Mutating a nanobody against a HigA family antidote protein

The target was a HigA family addiction module antidote protein from a Chloroflexota bacterium, or possibly one domain of it: MPMKSPPHPGDTVLVLCFEPFDLSITDAATHLKVDETYLAALCEGQDRITADLAVRLEQAFGGTAESWLRLQTAHDLELARSSTCDVERFEPAA

The starting binder was a nanobody of 114 residues, numbered sequentially along the chain: DVQLQESGGGLVQAGGSLRLSCAASGSGVDLSNMGWWRQAPGKEREFVARIDDEDFALLADSVKGRFTISIDSAENTLALQMNRLKPEDTAVYYCFALSSGLYWGQGTQVTVSS

The two are predicted to dock like this:
Amino acid sequence: MPMKSPPHPGDTVLVLCFEPFDLSITDAATHLKVDETYLAALCEGQDRITADLAVRLEQAFGGTAESWLRLQTAHDLELARSSTCDVERFEPAA
Amino acid sequence: DVQLQESGGGLVQAGGSLRLSCAASGSGVDLSNMGWWRQAPGKEREFVARIDDEDFALLADSVKGRFTISIDSAENTLALQMNRLKPEDTAVYYCFALSSGLYWGQGTQVTVSS
Repeated sequence: MPMKSPPHPGDTVLVLCFEPFDLSITDAATHLKVDETYLAALCEGQDRITADLAVRLEQAFGGTAESWLRLQTAHDLELARSSTCDVERFEPAA
Repeated sequence: DVQLQESGGGLVQAGGSLRLSCAASGSGVDLSNMGWWRQAPGKEREFVARIDDEDFALLADSVKGRFTISIDSAENTLALQMNRLKPEDTAVYYCFALSSGLYWGQGTQVTVSS
């Protein structure tokens, strides 16, 4: 089984949106009208899919912005839950 | 979460046709976020086709006019009709779906003999 789920939402953007059309980061950033440095960082796993980008991806490549945000949310929660969280359940005074 | 199962691959003569199917199951399957990739031995993977909506599909230039992608929403299956097959279409074909992650099928072998 050679196909693997990408480790970061930005890798999924590369696989589904850029790779199919042989788009460089520069060309993709130009078309999407987003900052190239942001897009490069995203595709290296160093940033996140924003709602603004999700809408632009929907407009440019189809699919839904909601799916991109769902993907990002799942990743964010997985990362957050892997960290220690020392927060007590809120209990109102009796 | 999402599980994908391809079928319909096989051996066919050049000029022939095959129809691949991908059965999707699980929560959160978005029919507008499904498609196909392929990979031949020793080559980089190649995008084949994806559904954008009921009336629109994105296809790789190498397969336009020969392949048709469709979806049966009642059965949650994705189909790839491949006509006028060429030896260069020989590859393992993978179905994908985007949901809470990017999910892949196990692949189905298509071999086109000259």

The site combined the target's N-terminal segment, a nonpolar stretch from Val15 to Phe21, and the loop and helix from Phe61 to Leu71. The binder's CDR3 residues Phe96, Leu98 and Leu102 gathered around target Leu16, while CDR1 and CDR2 reached target Gly63. Framework residues covered target Met3 and Pro20, and binder Arg45 formed a salt bridge with target Glu19.

All structures and binding changes described here were computed, and none was observed experimentally. Each mutant was made from the current lead, initially the starting nanobody, and compared with it.

The G101F mutant, altered in CDR3, was neither a better nor a poorer predicted binder. The glycine had grazed target Leu71, whereas the ring rested against target Ser5. Elsewhere, binder Arg50 gained contact with target Phe61, but binder Asn33 and Trp104 lost hydrogen bonds. These shifts may have cancelled out, and the mutation was not kept.

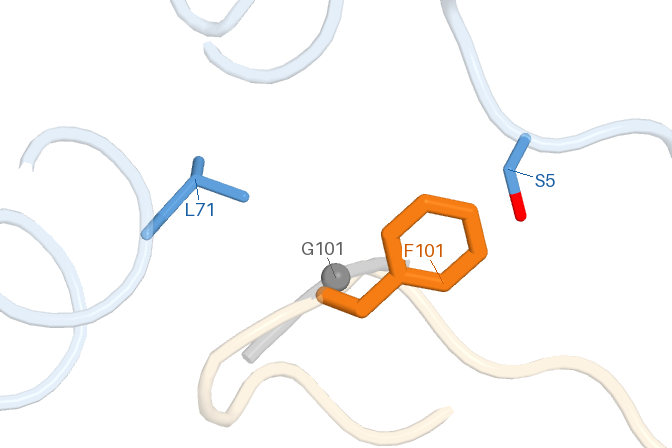
G101F near target Ser5 and Leu71, with the old side chain in gray, the new one in orange and target residues in blue. Throughout, dashed lines are the polar contacts of just the one model drawn; the discussion ignores those that don't recur across predictions.

Pairing D30L in CDR1 with S100D in CDR3 gave a better predicted binder, which became the current lead. Binder residue 30 traded a faint contact with target Thr64 and Ser67 for one with Arg70, and residue 100 stayed loosely near target Arg70, Leu71 and Ala74. Such weak contacts did not explain the gain. Moving a negative charge toward the arginine might have helped, but neither mutation was tested alone.

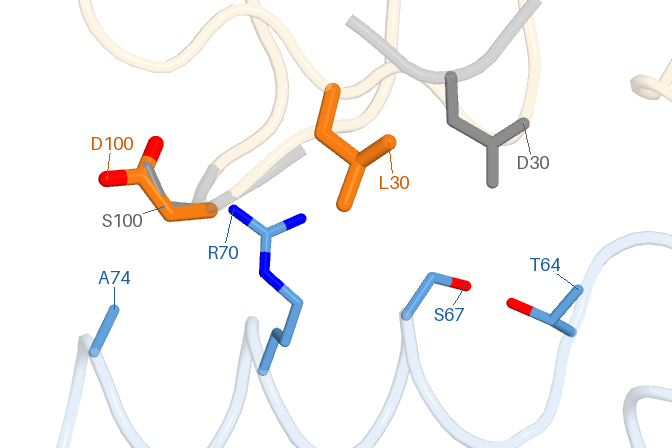
D30L and S100D with target Thr64, Ser67, Arg70 and Ala74.

D53H, in CDR2, left predicted binding about the same. The aspartate had only brushed target Thr64, and the histidine found no steady partner, although binder Asp100 settled against target Arg70. The position seemed to contribute little in this setting, and the lead was unchanged.

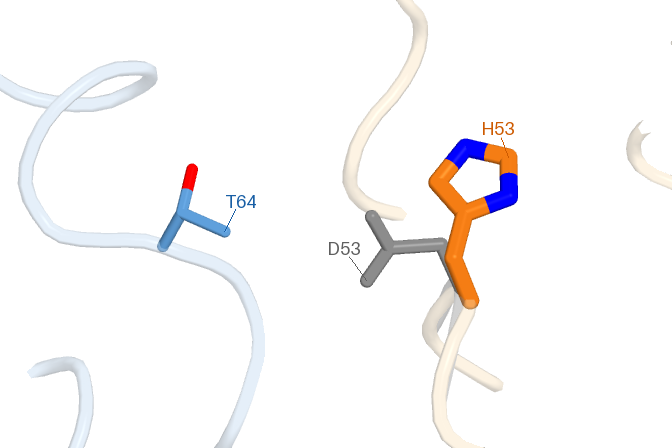
D53H beside target Thr64.

With R50E in CDR2, the nanobody was a poorer predicted binder. The arginine had hydrogen-bonded to the backbone of target Leu16 and Phe61, which the glutamate scarcely reached. Backbone carbonyls need a hydrogen-bond donor, so a shorter, negatively charged acceptor was probably a poor substitute. Arg50 stayed.

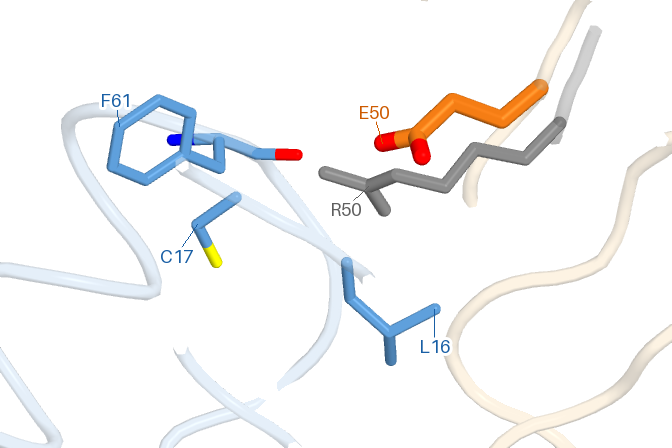
R50E with target Leu16, Cys17 and Phe61.

The mutant carrying S32A in CDR1 and F96M in CDR3 was a much poorer predicted binder and was discarded. Alanine lacked the hydroxyl with which binder Ser32 had bonded to target Ser67. Methionine still met target Leu16, but binder Trp37 lost contact with target Glu19 and Pro20, as did binder Phe47 with target Phe21. The missing bond, the loss of a rigid ring, or both could have loosened the interface.

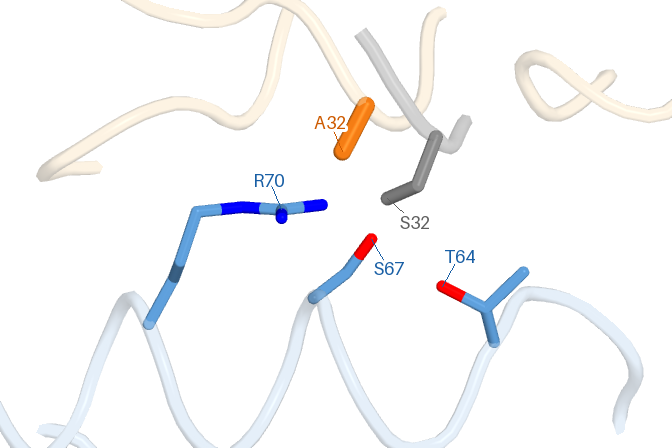
S32A with target Thr64, Ser67 and Arg70.

L58F in CDR2, together with L98R in CDR3, also produced a far poorer predicted binder. Binder Phe58 kept the contact with target Phe21 and added Phe61. Binder Arg98 formed hydrogen bonds to target Ser67, but lay against target Leu16 and Trp68 and lost the leucine's contact with Leu71. Binder Arg50 also lost its bond to the target Leu16 backbone. Burying a charge among nonpolar groups may have cost more than the new bonds repaid, though Phe58 could share the blame. Neither mutation was kept.

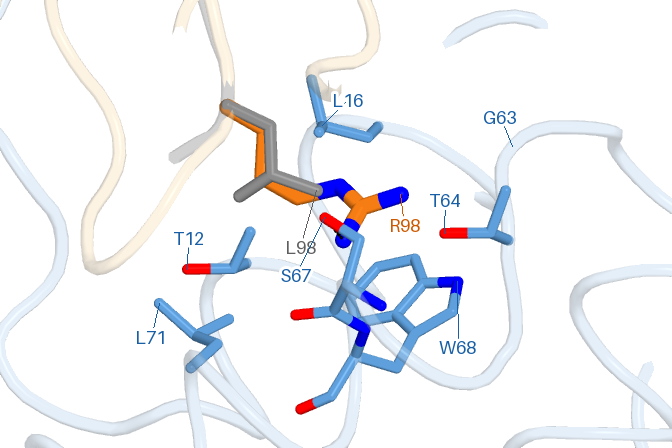
L98R with target Thr12, Leu16, Ser67, Trp68 and Leu71.

Two CDR2 mutations, F56V and L58V, made a poorer predicted binder and were dropped. Binder Phe56 had covered target Phe61 and Gly62, which valine no longer reached. Binder Val58 still touched target Phe21, but binder Phe47 slipped off it. The smaller side chains probably left this nonpolar patch less well covered.

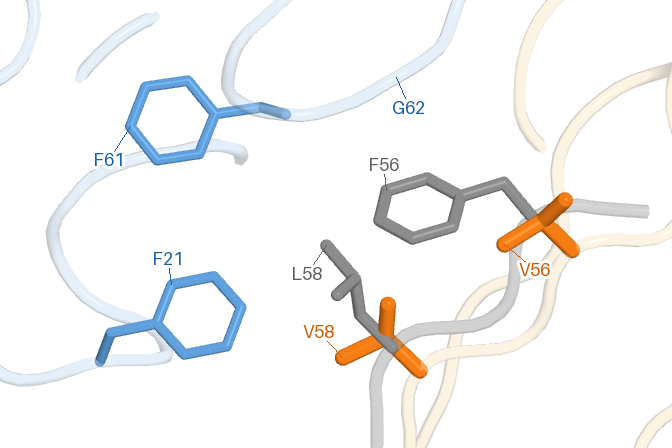
F56V and L58V with target Phe21, Phe61 and Gly62.

When N33I in CDR1 was combined with D53H, the mutant was a better predicted binder and took over as the current lead. Binder Asn33 had made only slight contact with target Gly63, whereas isoleucine lay against both Gly62 and Gly63. Binder His53 now met target Gly63 and Thr64, and binder Ser32 also closed on Gly63. Glycines leave their backbone exposed for a neighbor to rest on. Since D53H alone had made little difference, the gain probably depended on Ile33, by itself or in cooperation with the histidine.

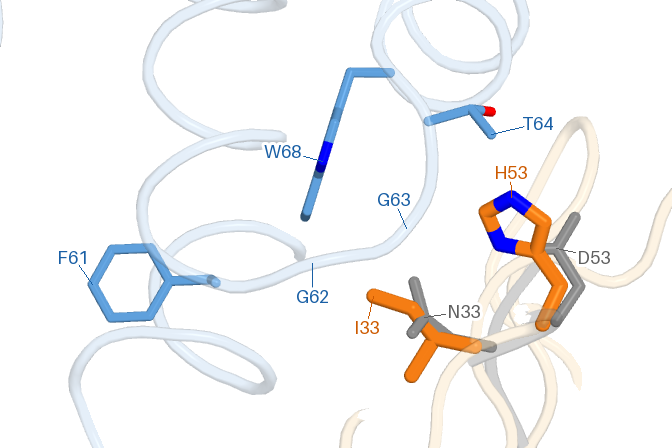
N33I and D53H with target Phe61, Gly62, Gly63, Thr64 and Trp68.

A much poorer predicted binder came from S32Y with the CDR3 mutation L102F. Tyrosine gave up the serine's hydrogen bond to target Ser67 and bonded to target Arg70 instead. Binder Phe102 touched target Pro6, Thr12, Val15 and Leu16 as the leucine had, but its backbone bond to target Ser5 was gone. Binder Asp52 and Leu98 lost contacts too. Either ring might have been too bulky for its place, and the lead stood.

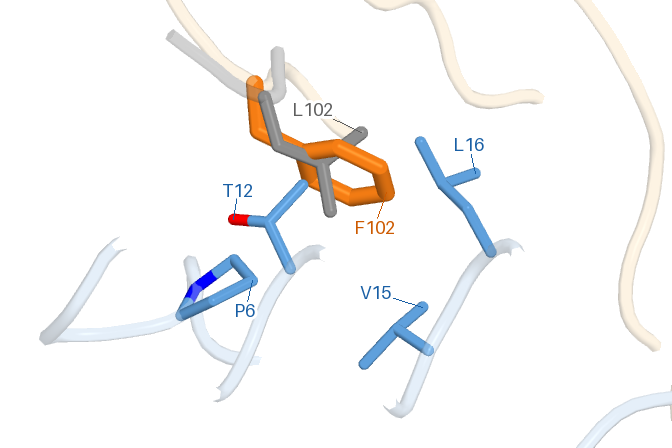
L102F with target Pro6, Thr12, Val15 and Leu16.

The R50D and L98E double mutant was a far poorer predicted binder and was rejected. It could not be placed reliably on the target, so its contacts were unknown. The mutations removed binder Arg50, the donor to the target backbone, and put an acid where binder Leu98 had met target Leu16, Ser67 and Trp68. Either could plausibly have disrupted the complex.

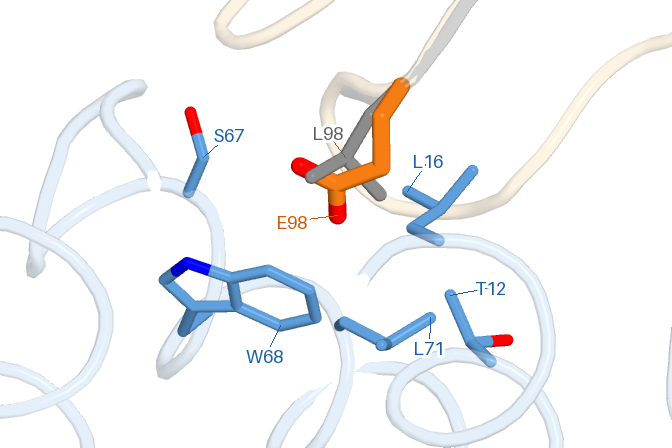
L98E, laid onto the earlier design's pose, with target Thr12, Leu16, Ser67, Trp68 and Leu71.

F56H with L102W likewise made a much poorer predicted binder. Histidine lost the phenylalanine's hold on target Phe61 and Gly62. Tryptophan preserved the leucine's contacts, including the backbone bond to target Ser5, but binder Trp37 and Arg45 both let go of target Glu19, breaking the salt bridge. The large indole may have displaced the framework, although its effect could not be separated from that of His56. Both mutations were set aside.

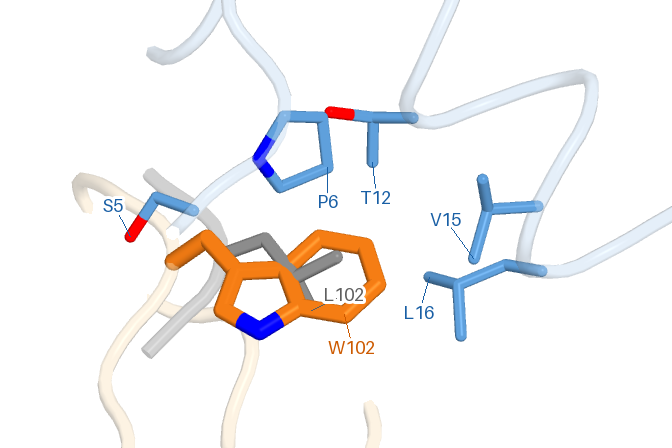
L102W with target Ser5, Pro6, Thr12, Val15 and Leu16.

On its own, L102V yielded a poorer predicted binder. Valine kept the backbone bond to target Ser5 and the contacts with Pro6 and Thr12, but fell short of Val15 and Leu16. Binder Trp104 also drew away from target Lys4. Leucine's extra length appeared necessary to fill this pocket, and it was retained.

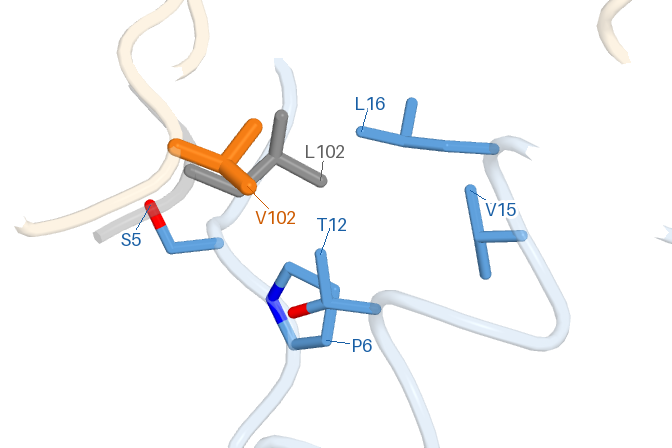
L102V with target Ser5, Pro6, Thr12, Val15 and Leu16.

The single mutation L98F gave a better predicted binder, the new current lead. In the previous lead, the leucine had touched target Leu16, Ser67 and Trp68. Phenylalanine kept these contacts and extended to target Thr12 and Leu71, while binder Tyr94 picked up target Met1. A larger nonpolar side chain probably filled the space between the target's helices more completely, which would also fit the losses in mutants with a charge here.

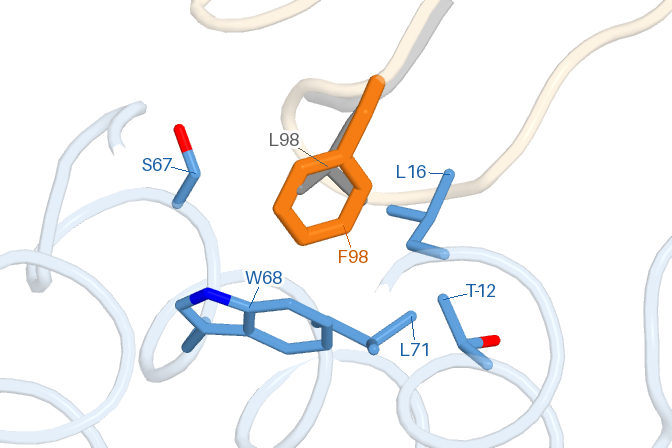
L98F with target Thr12, Leu16, Ser67, Trp68 and Leu71.

Combining I33L and G101L resulted in a poorer predicted binder, so neither was adopted. Binder Leu33 still touched target Gly63, and Leu101 came only as close to target Leu71 as a passing contact, like the glycine before it. However, binder Asp52 and His53 lost contact with target Gly62 and Gly63, respectively, and binder Val29 left target Arg70. Isoleucine's branching may have supported the neighboring loops better, but a cost from Leu101 could not be excluded.

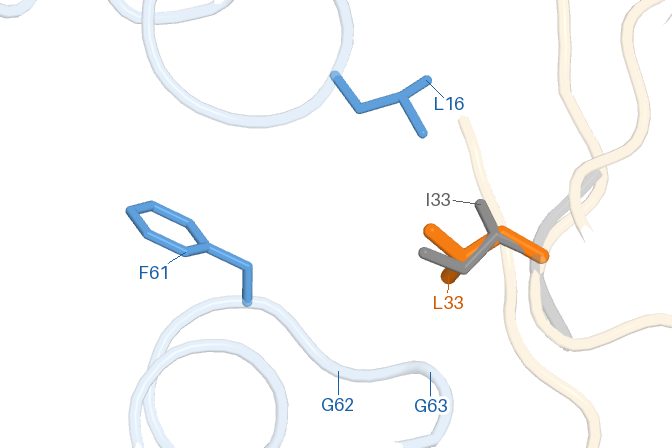
I33L with target Leu16, Phe61, Gly62 and Gly63.

The mutant with S32D and the CDR2 mutation D52G was also a poorer predicted binder. Asp32 kept the serine's bond to target Ser67 and added bonds to Thr64. Gly52, however, lost the aspartate's contact with target Gly62 and its bond to the Gly63 backbone, and binder His53 and Val29 lost contacts as well. The new bonds apparently did not make up for these losses and the cost of removing water from Asp32. The lead was kept.

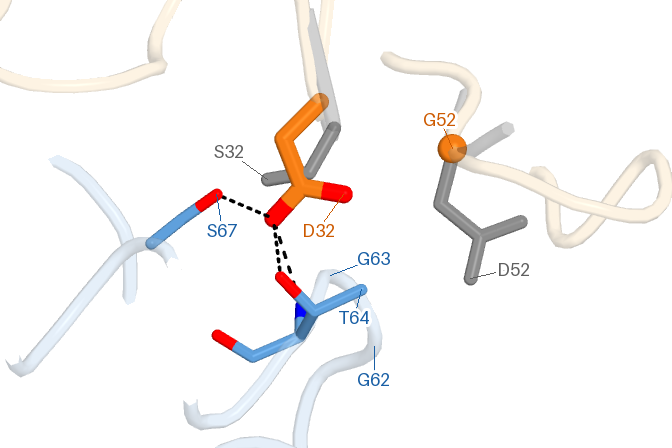
S32D and D52G with target Gly62, Gly63, Thr64 and Ser67.

V29T, in CDR1, was about as good a predicted binder as the current lead and did not replace it. Valine had leaned on target Arg70, while the similarly shaped but polar threonine only skimmed it. Binder Tyr94 also left target Met1. Both contacts seemed dispensable.

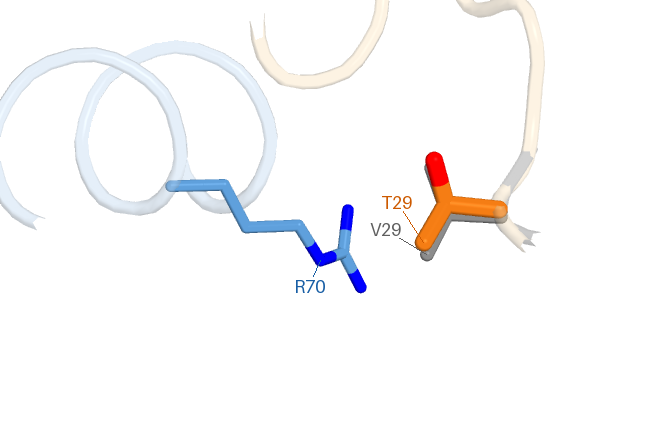
V29T beside target Arg70.

D100Y made the nanobody a poorer predicted binder, and Asp100 stayed. Both side chains lay against target Arg70, but with tyrosine, binder Val29 lost that arginine and binder Ser32 exchanged its close fit to target Gly63 and Thr64 for a bond to the Thr64 backbone. A negative charge near Arg70 may have been useful, consistent with the earlier gain that included S100D, although no salt bridge was modelled.

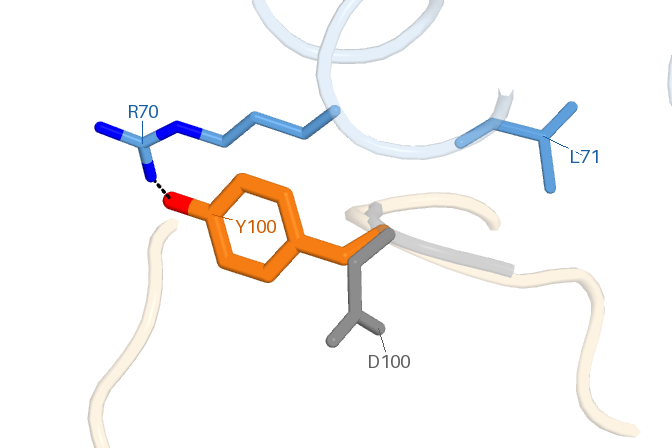
D100Y with target Arg70 and Leu71.

With L102H, the mutant was a far poorer predicted binder and was not kept. Histidine hydrogen-bonded to target Thr12 but gave up the leucine's contacts with Pro6, Val15 and Leu16 and the backbone bond to Ser5. Binder Arg45 lost target Met3 and its salt bridge to Glu19, and binder Trp37 lost target Pro20. A polar ring seemed ill suited to this largely nonpolar pocket.

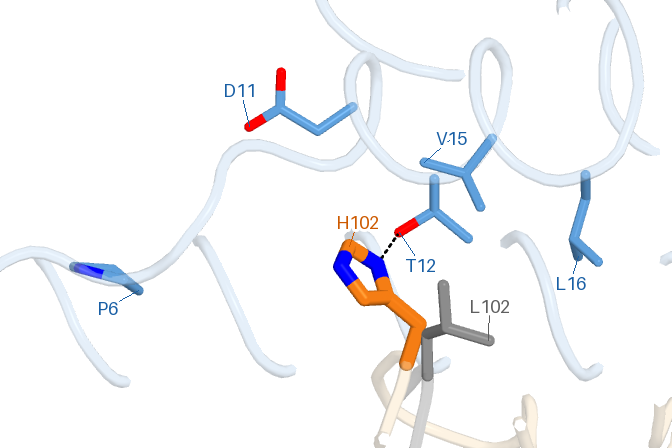
L102H with target Pro6, Asp11, Thr12, Val15 and Leu16.

The best design overall carried D30L, N33I, D53H, L98F and S100D. It was a far better predicted binder than the starting nanobody, with a confidently modelled interface, and had this sequence: DVQLQESGGGLVQAGGSLRLSCAASGSGVLLSIMGWWRQAPGKEREFVARIDHEDFALLADSVKGRFTISIDSAENTLALQMNRLKPEDTAVYYCFAFSDGLYWGQGTQVTVSS

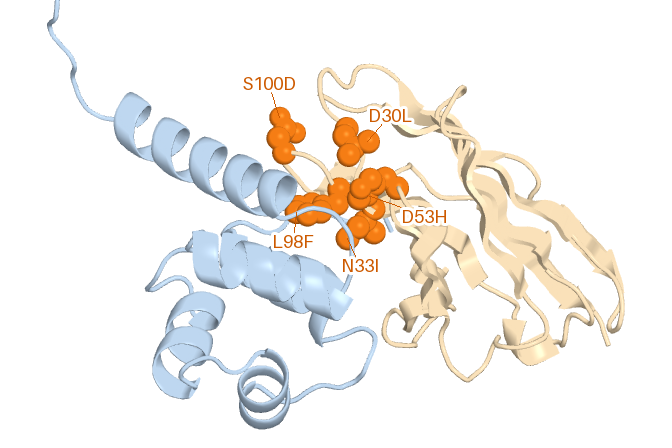
The final complex, with the target in pale blue, the binder in pale orange and the side chains that differ from the start as orange spheres.

For this target, the predictions favored a close nonpolar fit around its Leu16. On the binder, that meant phenylalanine at 98, reaching target Trp68 and Leu71, and leucine at 102, where every smaller, larger or polar replacement came with weaker predicted binding. They also favored Arg50 as a donor to the target backbone, and retention of the framework contacts with target Met3, Glu19 and Pro20.

Around the target's Phe61 to Ser67 stretch, the preferred binder residues were Ile33 with His53, a small hydrogen-bonding Ser32, Asp52 and an aromatic Phe56. These, like Leu30, Leu58 and Phe96, were supported only by paired mutations. Near target Arg70, aspartate was preferred to tyrosine at binder position 100, while position 29 tolerated threonine. The predictions argued against an acid at 50, a probable buried charge at 98, and trading a snug nonpolar fit for extra hydrogen bonds.